# Tuning an antibody Fv against a bacterial sigma factor

The target was a sigma-70 family RNA polymerase sigma factor from Cytobacillus oceanisediminis, possibly just one domain of it. Sigma factors direct bacterial RNA polymerase to promoters. The binding site was mostly helical, with both nonpolar and charged side chains.

Target sequence: MESFEQVAAQYEPMIHQIIRSLSIYKNQEEYFQIALIRLWEAWNLFDHTQGKFLTFAYTIVKQKLIDELRKTRMQKNSTCHPE

Starting Fv: VH: EVQLQESGPSLVKPSQTLSLTCSVTGDSVASGLWSWIRKFPGNKLEYMGYIFYKGKTTYHPSLKSRISITRDTSKNQHYLQLSSVTTEDTATYYCANGFLTYWGEGTLVTVSA VL: DIVLTQSPATLSVTPGDSVSLSCRASQSVYGYLHWYQQKSHESPRLLIKYASTLQSGIPSRFSGSGSGTDFTLSINSVETEDFGMYFCQQGNDSPRTFGGGTKLEIK

Structure prediction before any mutation:
């Protein structure tokens, strides 16, 4: 079984590509951490007998980062009601 | 086989800081995600937070001002500190790996004057 | 926070009965829903990960189904060792949250 660090190292370029494709310029380290968690979850979810992990992981990670961007936008719009 | 064991005081006075240690064997706390969970009287579970890649932490929003999760890779331990406790913090505290596959035995902490 | 609502709160059955426990999420958690068993004086034990994947070492009488917001844990032919608390947990969104639990007890 591959360790988390082995999986992270293998797919780190994919995460950076997704971050760039979404034009994420601020708080990149935070988004990178979120992506790593989703990548590891995708690794555990994926049936490695069925196909290429990269396509599966790309979809799952990108969707998560899009969701996080939308949360940040909603939080900024709600600043007069602090959480 | 990954094994986790909590240790620390079972009784803490209000306003003090609760400090717990999780000792890990069978995996390295330097790698992956390491979590703290607590179970209140009445069987309610709360995921308190975790420590992850490069020591970055994520905490439950209700605890963010009072919680600290840290680790010591040389001792293969991770730690929970919860400051300014009240009787509402009385619970059984568990440590676990990040995806909650392996849990410690749990330790009951009572906050009482 | 994503709220997980488990039903029923208590389920009284005779060994040999088949049962289903429900977990409903306040918003989609996709497939990131996990089931745990906790017996008295024990730590939680992972039963089902990612909605439907049986954890290694768990008897095949346990199964999970669902996606999105509606999830089910099924126990086919309940055994005496199955009585206890059952919790669902979502790992999709921060903070990660647990359901309120279902108590499975002997009738």
């Amino acid at each position: 079984m591959e360790s988390f660090e082995q999986v992270a190292a293998q797919y780190e370029p994919m995460i950076h590509q997704i971050i760039r494709s979404l034009s994420i310029y601020k708080n990149q380290e935070e988004y990178f951490q979120i992506a790593l968690i989703r990548l590891w979850e995708a690794w555990n979810l994926f049936d490695h007998t069925q196909g290429k992990f990269l396509t599966f992981a790309y979809t799952i990670v990108k969707q998560k980062l899009i969701d996080e961007l939308r949360k940040t936008r909603m939080q900024k719009n709600s600043t007069c009601h602090p959480e | 086989e990954v094994q986790l064991q909590e240790s620390g005081p079972s009784l803490v006075k209000p306003s003090q800081t609760l400090s717990l240690t999780c000792s890990v064997t069978g995996d390295s706390v330097a790698s992956g995600l390491w979590s703290w969970i607590r179970k209140f009287p009445g069987n309610k579970l709360e995921y308190m937070g975790y420590i992850f890649y490069k020591g970055k932490t994520t905490y439950h929003p209700s605890l963010k001002s009072r919680i600290s999760i840290t680790r010591d890779t040389s001792k293969n331990q991770h730690y929970l500190q919860l400051s300014s406790v009240t009787t509402e913090d009385t619970a059984t505290y568990y440590c676990a790996n990040g995806f909650l596959t392996y849990w410690g035995e749990g330790t009951l902490v009572t906050v009482s004057a | 926070d994503i709220v997980l609502t488990q039903s029923p709160a208590t389920l009284s059955v005779t060994p040999g009965d088949s049962v289903s426990l429900s977990c409903r999420a306040s918003q989609s958690v996709y497939g990131y829903l996990h089931w745990y068993q906790q017996k008295s004086h024990e730590s939680p034990r992972l039963l089902i990960k990612y909605a439907s994947t049986l954890q290694s070492g768990i008897p095949s009488r346990f199964s999970g189904s669902g996606s999105g917001t509606d999830f089910t844990l099924s126990i086919n032919s309940v055994e005496t060792e199955d009585f206890g608390m059952y919790f669902c947990q979502q790992g999709n969104d921060s903070p990660r949250t647990f359901g309120g639990g279902t108590k499975l007890e002997i009738k």

Every structure and binding effect described here came from computation, not experiment. Binder residues carry H: or L: for the heavy or light chain, and unprefixed residues belong to the target. Numbering runs sequentially along each chain, not by an antibody scheme. Each trial added two mutations to the best design so far, called the template, and was compared with it.

## Trial 1: H:Phe52Tyr and L:Gly91Asp

Predicted affinity fell sharply. In CDR-H2, H:Phe52 had rested against Phe4, Leu36 and Ile37, a nonpolar patch that may accommodate a hydroxyl poorly. L:Gly91 had grazed Arg38 and Glu41. The variant could not be placed reliably, so its contacts were unknown.

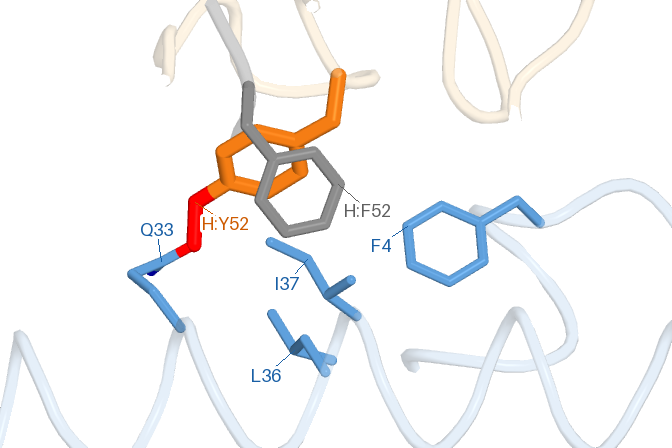
H:Phe52Tyr near Phe4, Leu36 and Ile37, with the old side chain gray, the new one orange and target residues blue. Only one of the repeated predictions is pictured each time, with dashes for its possible hydrogen bonds; the discussion ignores those that don't recur across predictions.

## Trial 2: H:Tyr53Asn and L:Tyr30Phe

This pair ranked lower. H:Tyr53 had covered Phe4 and Leu36, which a small, polar asparagine would probably do less well. L:Tyr30, at the fringe near Asp67, lost its hydroxyl. No dependable model of the complex emerged.

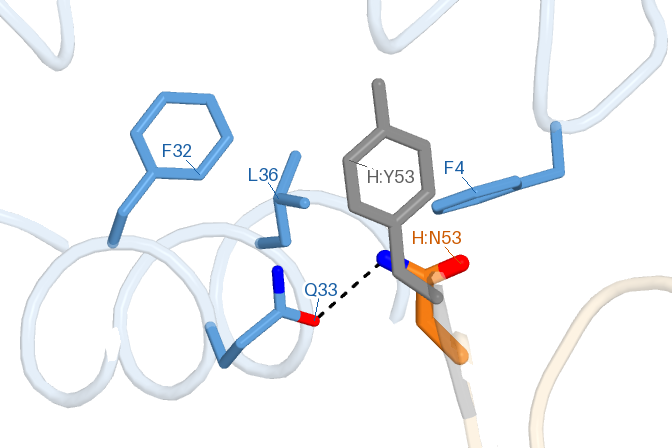
H:Tyr53Asn near Phe4 and Leu36.

## Trial 3: H:Phe52Tyr and L:Tyr50Asn

The predicted effect was strongly negative. Alongside the added hydroxyl at H:52, the variant lost the CDR-L2 ring that had leaned on Leu45. Both changes made hydrophobic contact points more polar, a plausible cost, though the binding geometry was uncertain.

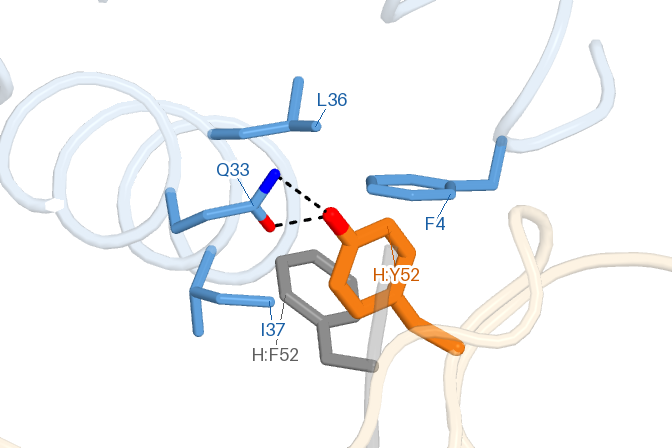
H:Phe52Tyr beside Phe4, Gln33, Leu36 and Ile37.

## Trial 4: H:Phe52Leu and H:Phe99Trp

Predicted affinity was lower, and the pose was unresolved. Leucine kept H:52 nonpolar but gave up the flat ring. In CDR-H3, H:Phe99 had lain against Trp40 and Glu41, where tryptophan would need more room. Shape may therefore have mattered as well as hydrophobicity.

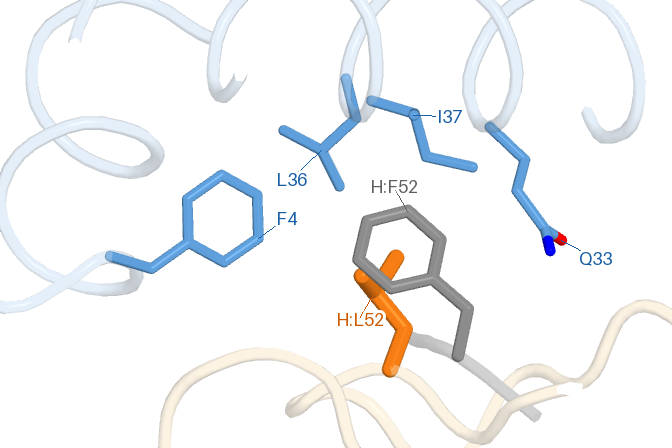
H:Phe52Leu near Phe4, Leu36 and Ile37.

## Trial 5: H:Leu33Arg and L:Tyr50Phe

Predicted affinity was essentially unchanged, so the template stayed. H:Leu33 had contacted Ile37, whereas the arginine met Trp40, as H:Phe52 now did too. L:Phe50 kept the Leu45 contact and added Asn44, suggesting that the hydroxyl there was dispensable.

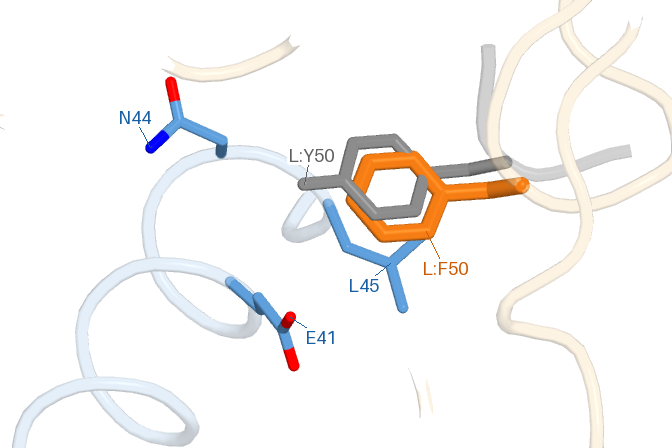
L:Tyr50Phe with Glu41, Asn44 and Leu45.

## Trial 6: H:Phe52Tyr and L:Asp93Glu

These mutations were expected to hurt. In CDR-L3, L:Asp93 had formed salt bridges with Lys64 and Lys71, close to the like-charged Glu68. Glutamate preserved the charge but could have carried it out of position. With no trustworthy pose, and H:Tyr52 present again, the cause remained open.

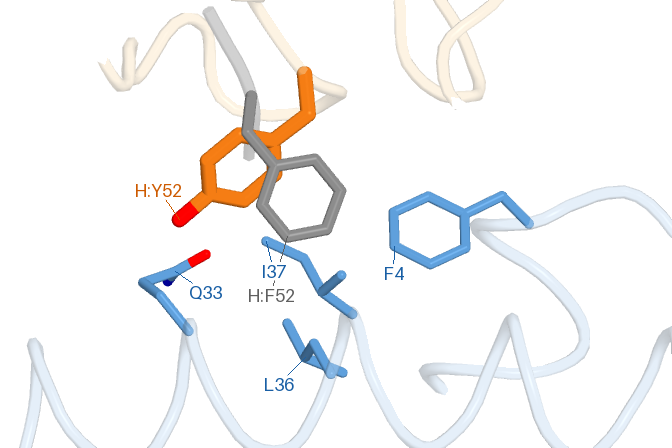
H:Phe52Tyr facing Phe4, Leu36 and Ile37.

## Trial 7: H:Tyr53Gly and L:Tyr50Asp

The variant ranked far lower and could not be positioned with confidence. Glycine removed the side chain that had covered Phe4 and Leu36, while aspartate replaced the ring beside Leu45 with a charge. Both probably sacrificed hydrophobic contact.

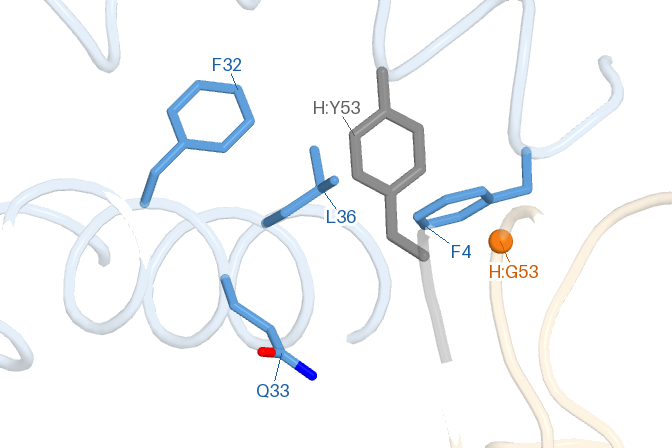
H:Tyr53Gly beside Phe4 and Leu36.

## Trial 8: H:Phe99Tyr and L:Asp93Phe

Predicted affinity dropped steeply. H:99 gained a hydroxyl near Trp40 and Glu41, and L:93 lost the carboxylate that had paired with the target's lysines. Losing those salt bridges was a plausible cause, but no reliable structure was available to check.

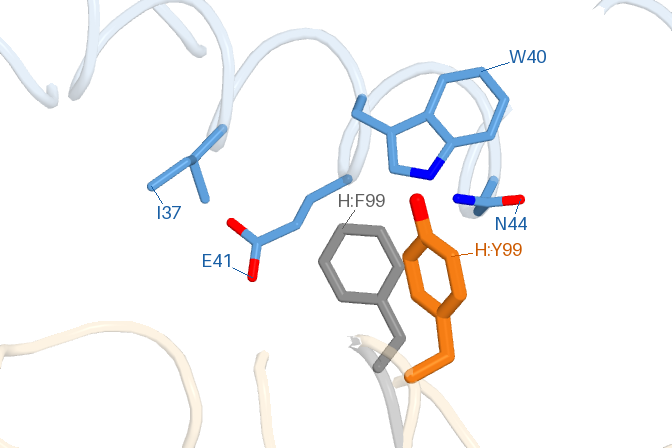
H:Phe99Tyr near Trp40, Glu41 and Asn44, with the variant laid onto the earlier design's pose.

## Trial 9: H:Phe52Tyr and L:Tyr32Leu

The predicted effect was negative. In CDR-L1, L:Tyr32 had lain against Arg38 and Glu41, whose long side chains offer a surface for a flat ring. Leucine may have matched it less well, but the pose was doubtful and H:Tyr52 again confounded the comparison.

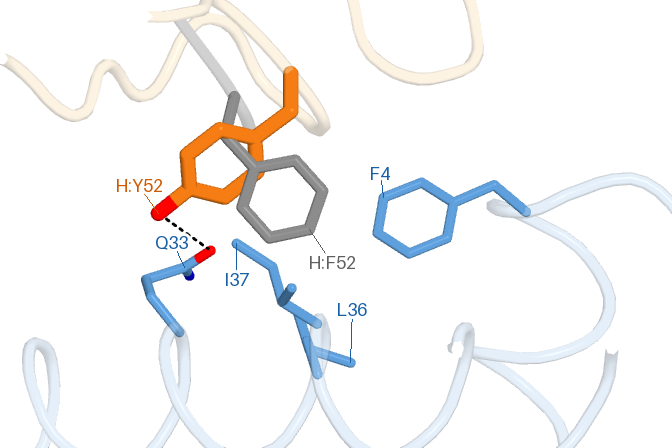
H:Phe52Tyr among Phe4, Gln33, Leu36 and Ile37.

## Trial 10: H:Lys56Leu and L:Ser94Gln

This variant ranked about level with the template and was not kept. Leucine touched Gln33 as lysine had, and neither residue at L:94 made a lasting target contact. Elsewhere, H:Leu33 traded Ile37 for Trp40, H:Phe52 also reached Trp40, and H:Phe99 lost Glu41.

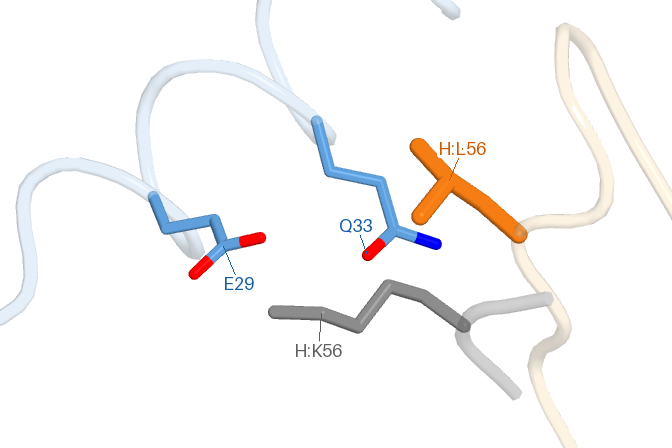
H:Lys56Leu near Glu29 and Gln33.

## Trial 11: H:Phe99Tyr and L:Gly31Leu

Predicted affinity rose, and this variant became the template. H:Tyr99 kept the ring against Trp40, hydrogen-bonded to that residue, including its backbone, and contacted Asn44 in place of Glu41. L:Leu31 reached Leu45, where glycine had made no stable contact. H:Leu33 shifted from Ile37 to Trp40, which H:Phe52 also touched.

Either mutation could have supplied the gain. Since H:Tyr99 also appeared in trial 8, that earlier loss now pointed more toward L:Asp93Phe.

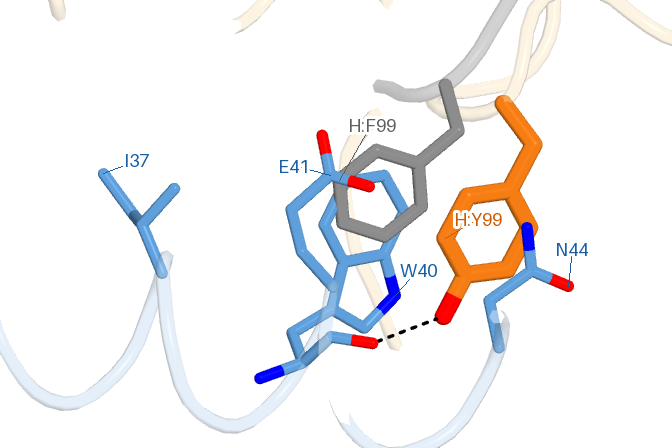
H:Phe99Tyr with Ile37, Trp40, Glu41 and Asn44.

## Trial 12: H:Gly32Tyr and L:Arg96Tyr

The pair was expected to help, and both mutations were carried forward. In CDR-H1, H:Gly32 had only brushed Trp40, but tyrosine settled against both Trp40 and Phe4. L:Arg96 gave up a salt bridge with Glu41, and its replacement just skimmed Ile37.

H:Leu33 returned to Ile37, H:Tyr50 hydrogen-bonded to Gln33, and H:Phe52 traded Trp40 for Gln33, while H:Tyr53 lost contact with Glu5. The added aromatic contact may have outweighed the lost salt bridge.

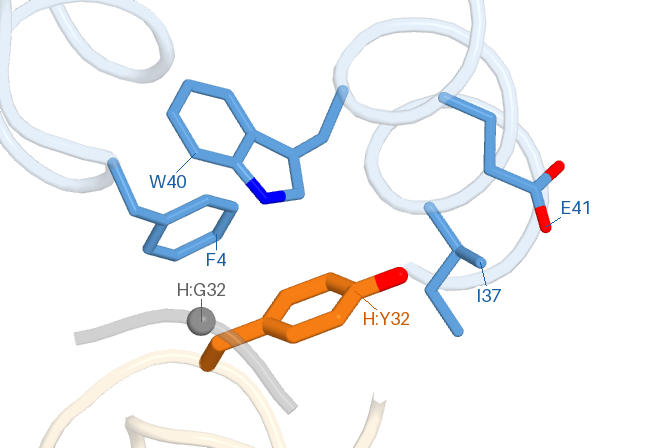
H:Gly32Tyr with Phe4, Ile37, Trp40 and Glu41.

## Trial 13: H:Thr58Tyr and L:Tyr32Ser

Predicted affinity was much lower. H:Thr58 had hydrogen-bonded to Gln33, whereas tyrosine found no consistent partner. L:Ser32 kept only a marginal contact with Arg38 and none with Glu41.

The light chain also lost the L:Leu31 contact with Leu45 and the hydrogen bonds from L:Tyr30 to Asp67 and from the L:Ser94 backbone to Lys71. New heavy-chain contacts with Ile37 and Asn44 apparently did not compensate.

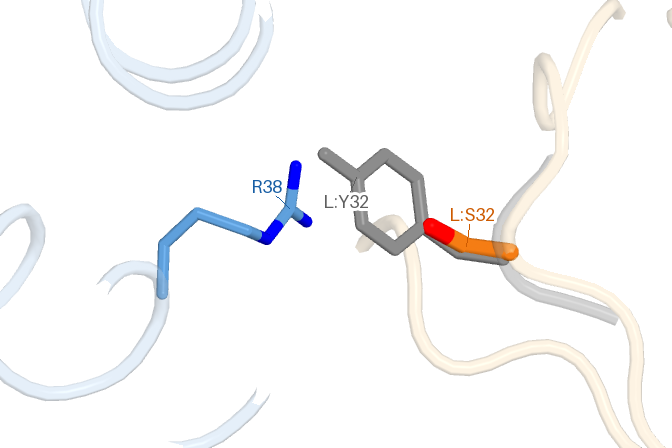
L:Tyr32Ser beside Arg38, with the old binder laid onto the new pose.

## Trial 14: H:Ser31Asn and L:Tyr32Val

The predicted effect was large and negative. H:Asn31 lost the serine's hydrogen bond to Glu5, and L:Val32 only grazed Arg38 and Ile60. The pose shifted: H:Tyr99 gained Asn44 and Leu45, and L:Tyr30 reached Gln63, but H:Tyr50 and H:Phe52 left Gln33, and H:Tyr53 left Leu36. The ring at L:32 may have helped hold the whole Fv in place.

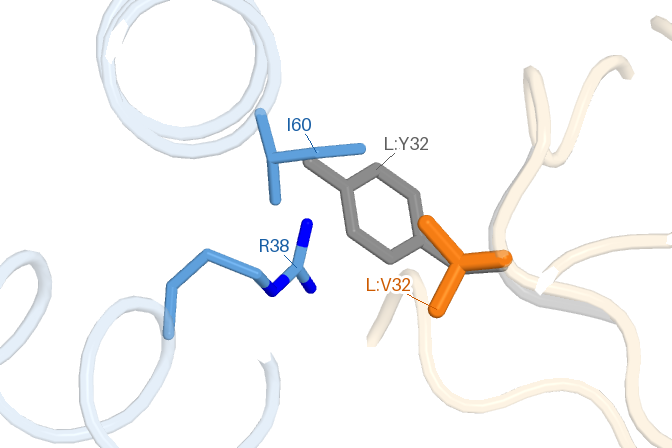
L:Tyr32Val near Arg38 and Ile60, with the old binder laid onto the new pose.

## Trial 15: H:Ser31Asn and H:Tyr32Gly

This variant ranked lower. H:Asn31 hydrogen-bonded to the Phe4 backbone instead of Glu5, and the restored glycine scarcely reached Phe4 or Trp40. Several neighbours reverted to their contacts from before trial 12, and H:Tyr50 and H:Thr58 lost their hydrogen bonds to Gln33. This supported a role for H:Tyr32, although the accompanying mutation prevented a clean test.

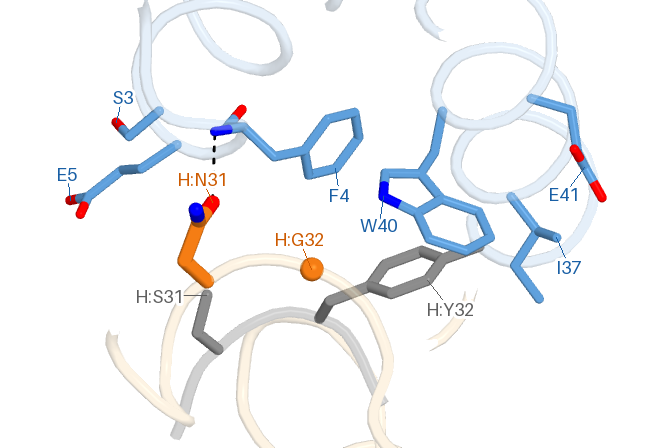
H:Tyr32Gly and H:Ser31Asn near Phe4, Glu5 and Trp40.

## Trial 16: L:Tyr32Arg and L:Asp93Trp

Predicted affinity fell a long way, and no credible pose was found. Arginine replaced the ring beside Arg38, risking charge repulsion, while tryptophan removed the acid that had paired with Lys64 and Lys71.

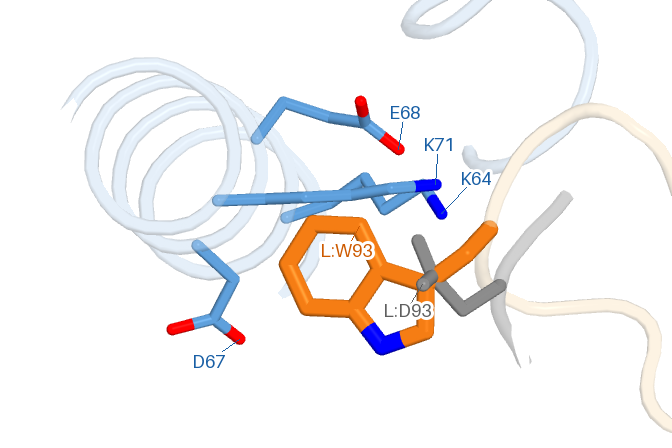
L:Asp93Trp near Lys64, Asp67, Glu68 and Lys71.

## The resulting design

The template from trial 12 was the best overall, carrying H:Gly32Tyr, H:Phe99Tyr, L:Gly31Leu and L:Arg96Tyr. Its predicted affinity was far higher than the starting design's, and its interface was modelled with confidence.

Final Fv: VH: EVQLQESGPSLVKPSQTLSLTCSVTGDSVASYLWSWIRKFPGNKLEYMGYIFYKGKTTYHPSLKSRISITRDTSKNQHYLQLSSVTTEDTATYYCANGYLTYWGEGTLVTVSA VL: DIVLTQSPATLSVTPGDSVSLSCRASQSVYLYLHWYQQKSHESPRLLIKYASTLQSGIPSRFSGSGSGTDFTLSINSVETEDFGMYFCQQGNDSPYTFGGGTKLEIK

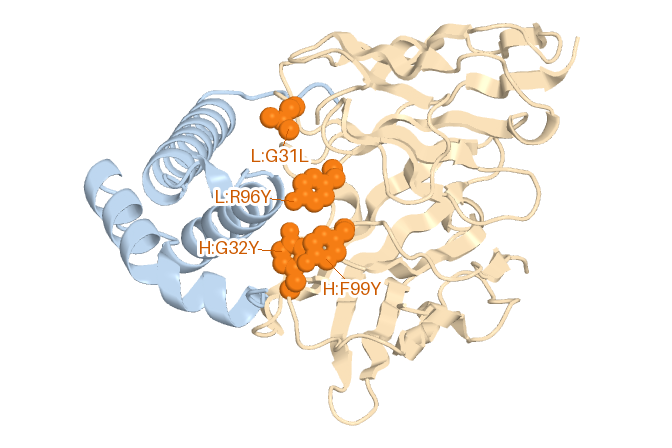
The final complex, with the target pale blue, the binder pale orange and side chains that differ from the start as orange spheres.

## What this target wants from a binder

Because mutations came in pairs, preferences at single positions remained inferences. The predictions favored aromatic cover for Phe4, Leu36, Ile37 and Trp40, supplied by phenylalanine at H:52 and tyrosines at H:32, H:53 and H:99. Beside Leu45 they favored leucine at L:31 and a ring at L:50, and against Arg38 and Glu41, tyrosine at L:32.

Polar contacts bordered these surfaces. The favored design paired L:Asp93 with Lys64 and Lys71, and had hydrogen bonds from H:Ser31 to Glu5, from H:Tyr50 and H:Thr58 to Gln33, and from L:Asn92 to Arg38.

Every variant that replaced H:Phe52, H:Tyr53, L:Tyr32 or L:Asp93 ranked lower, even with conservative substitutions, as did those with a small polar residue at L:50. The predictions favored avoiding such changes, and placing larger hydrophobic side chains where loop glycines had left nearby nonpolar surface uncovered.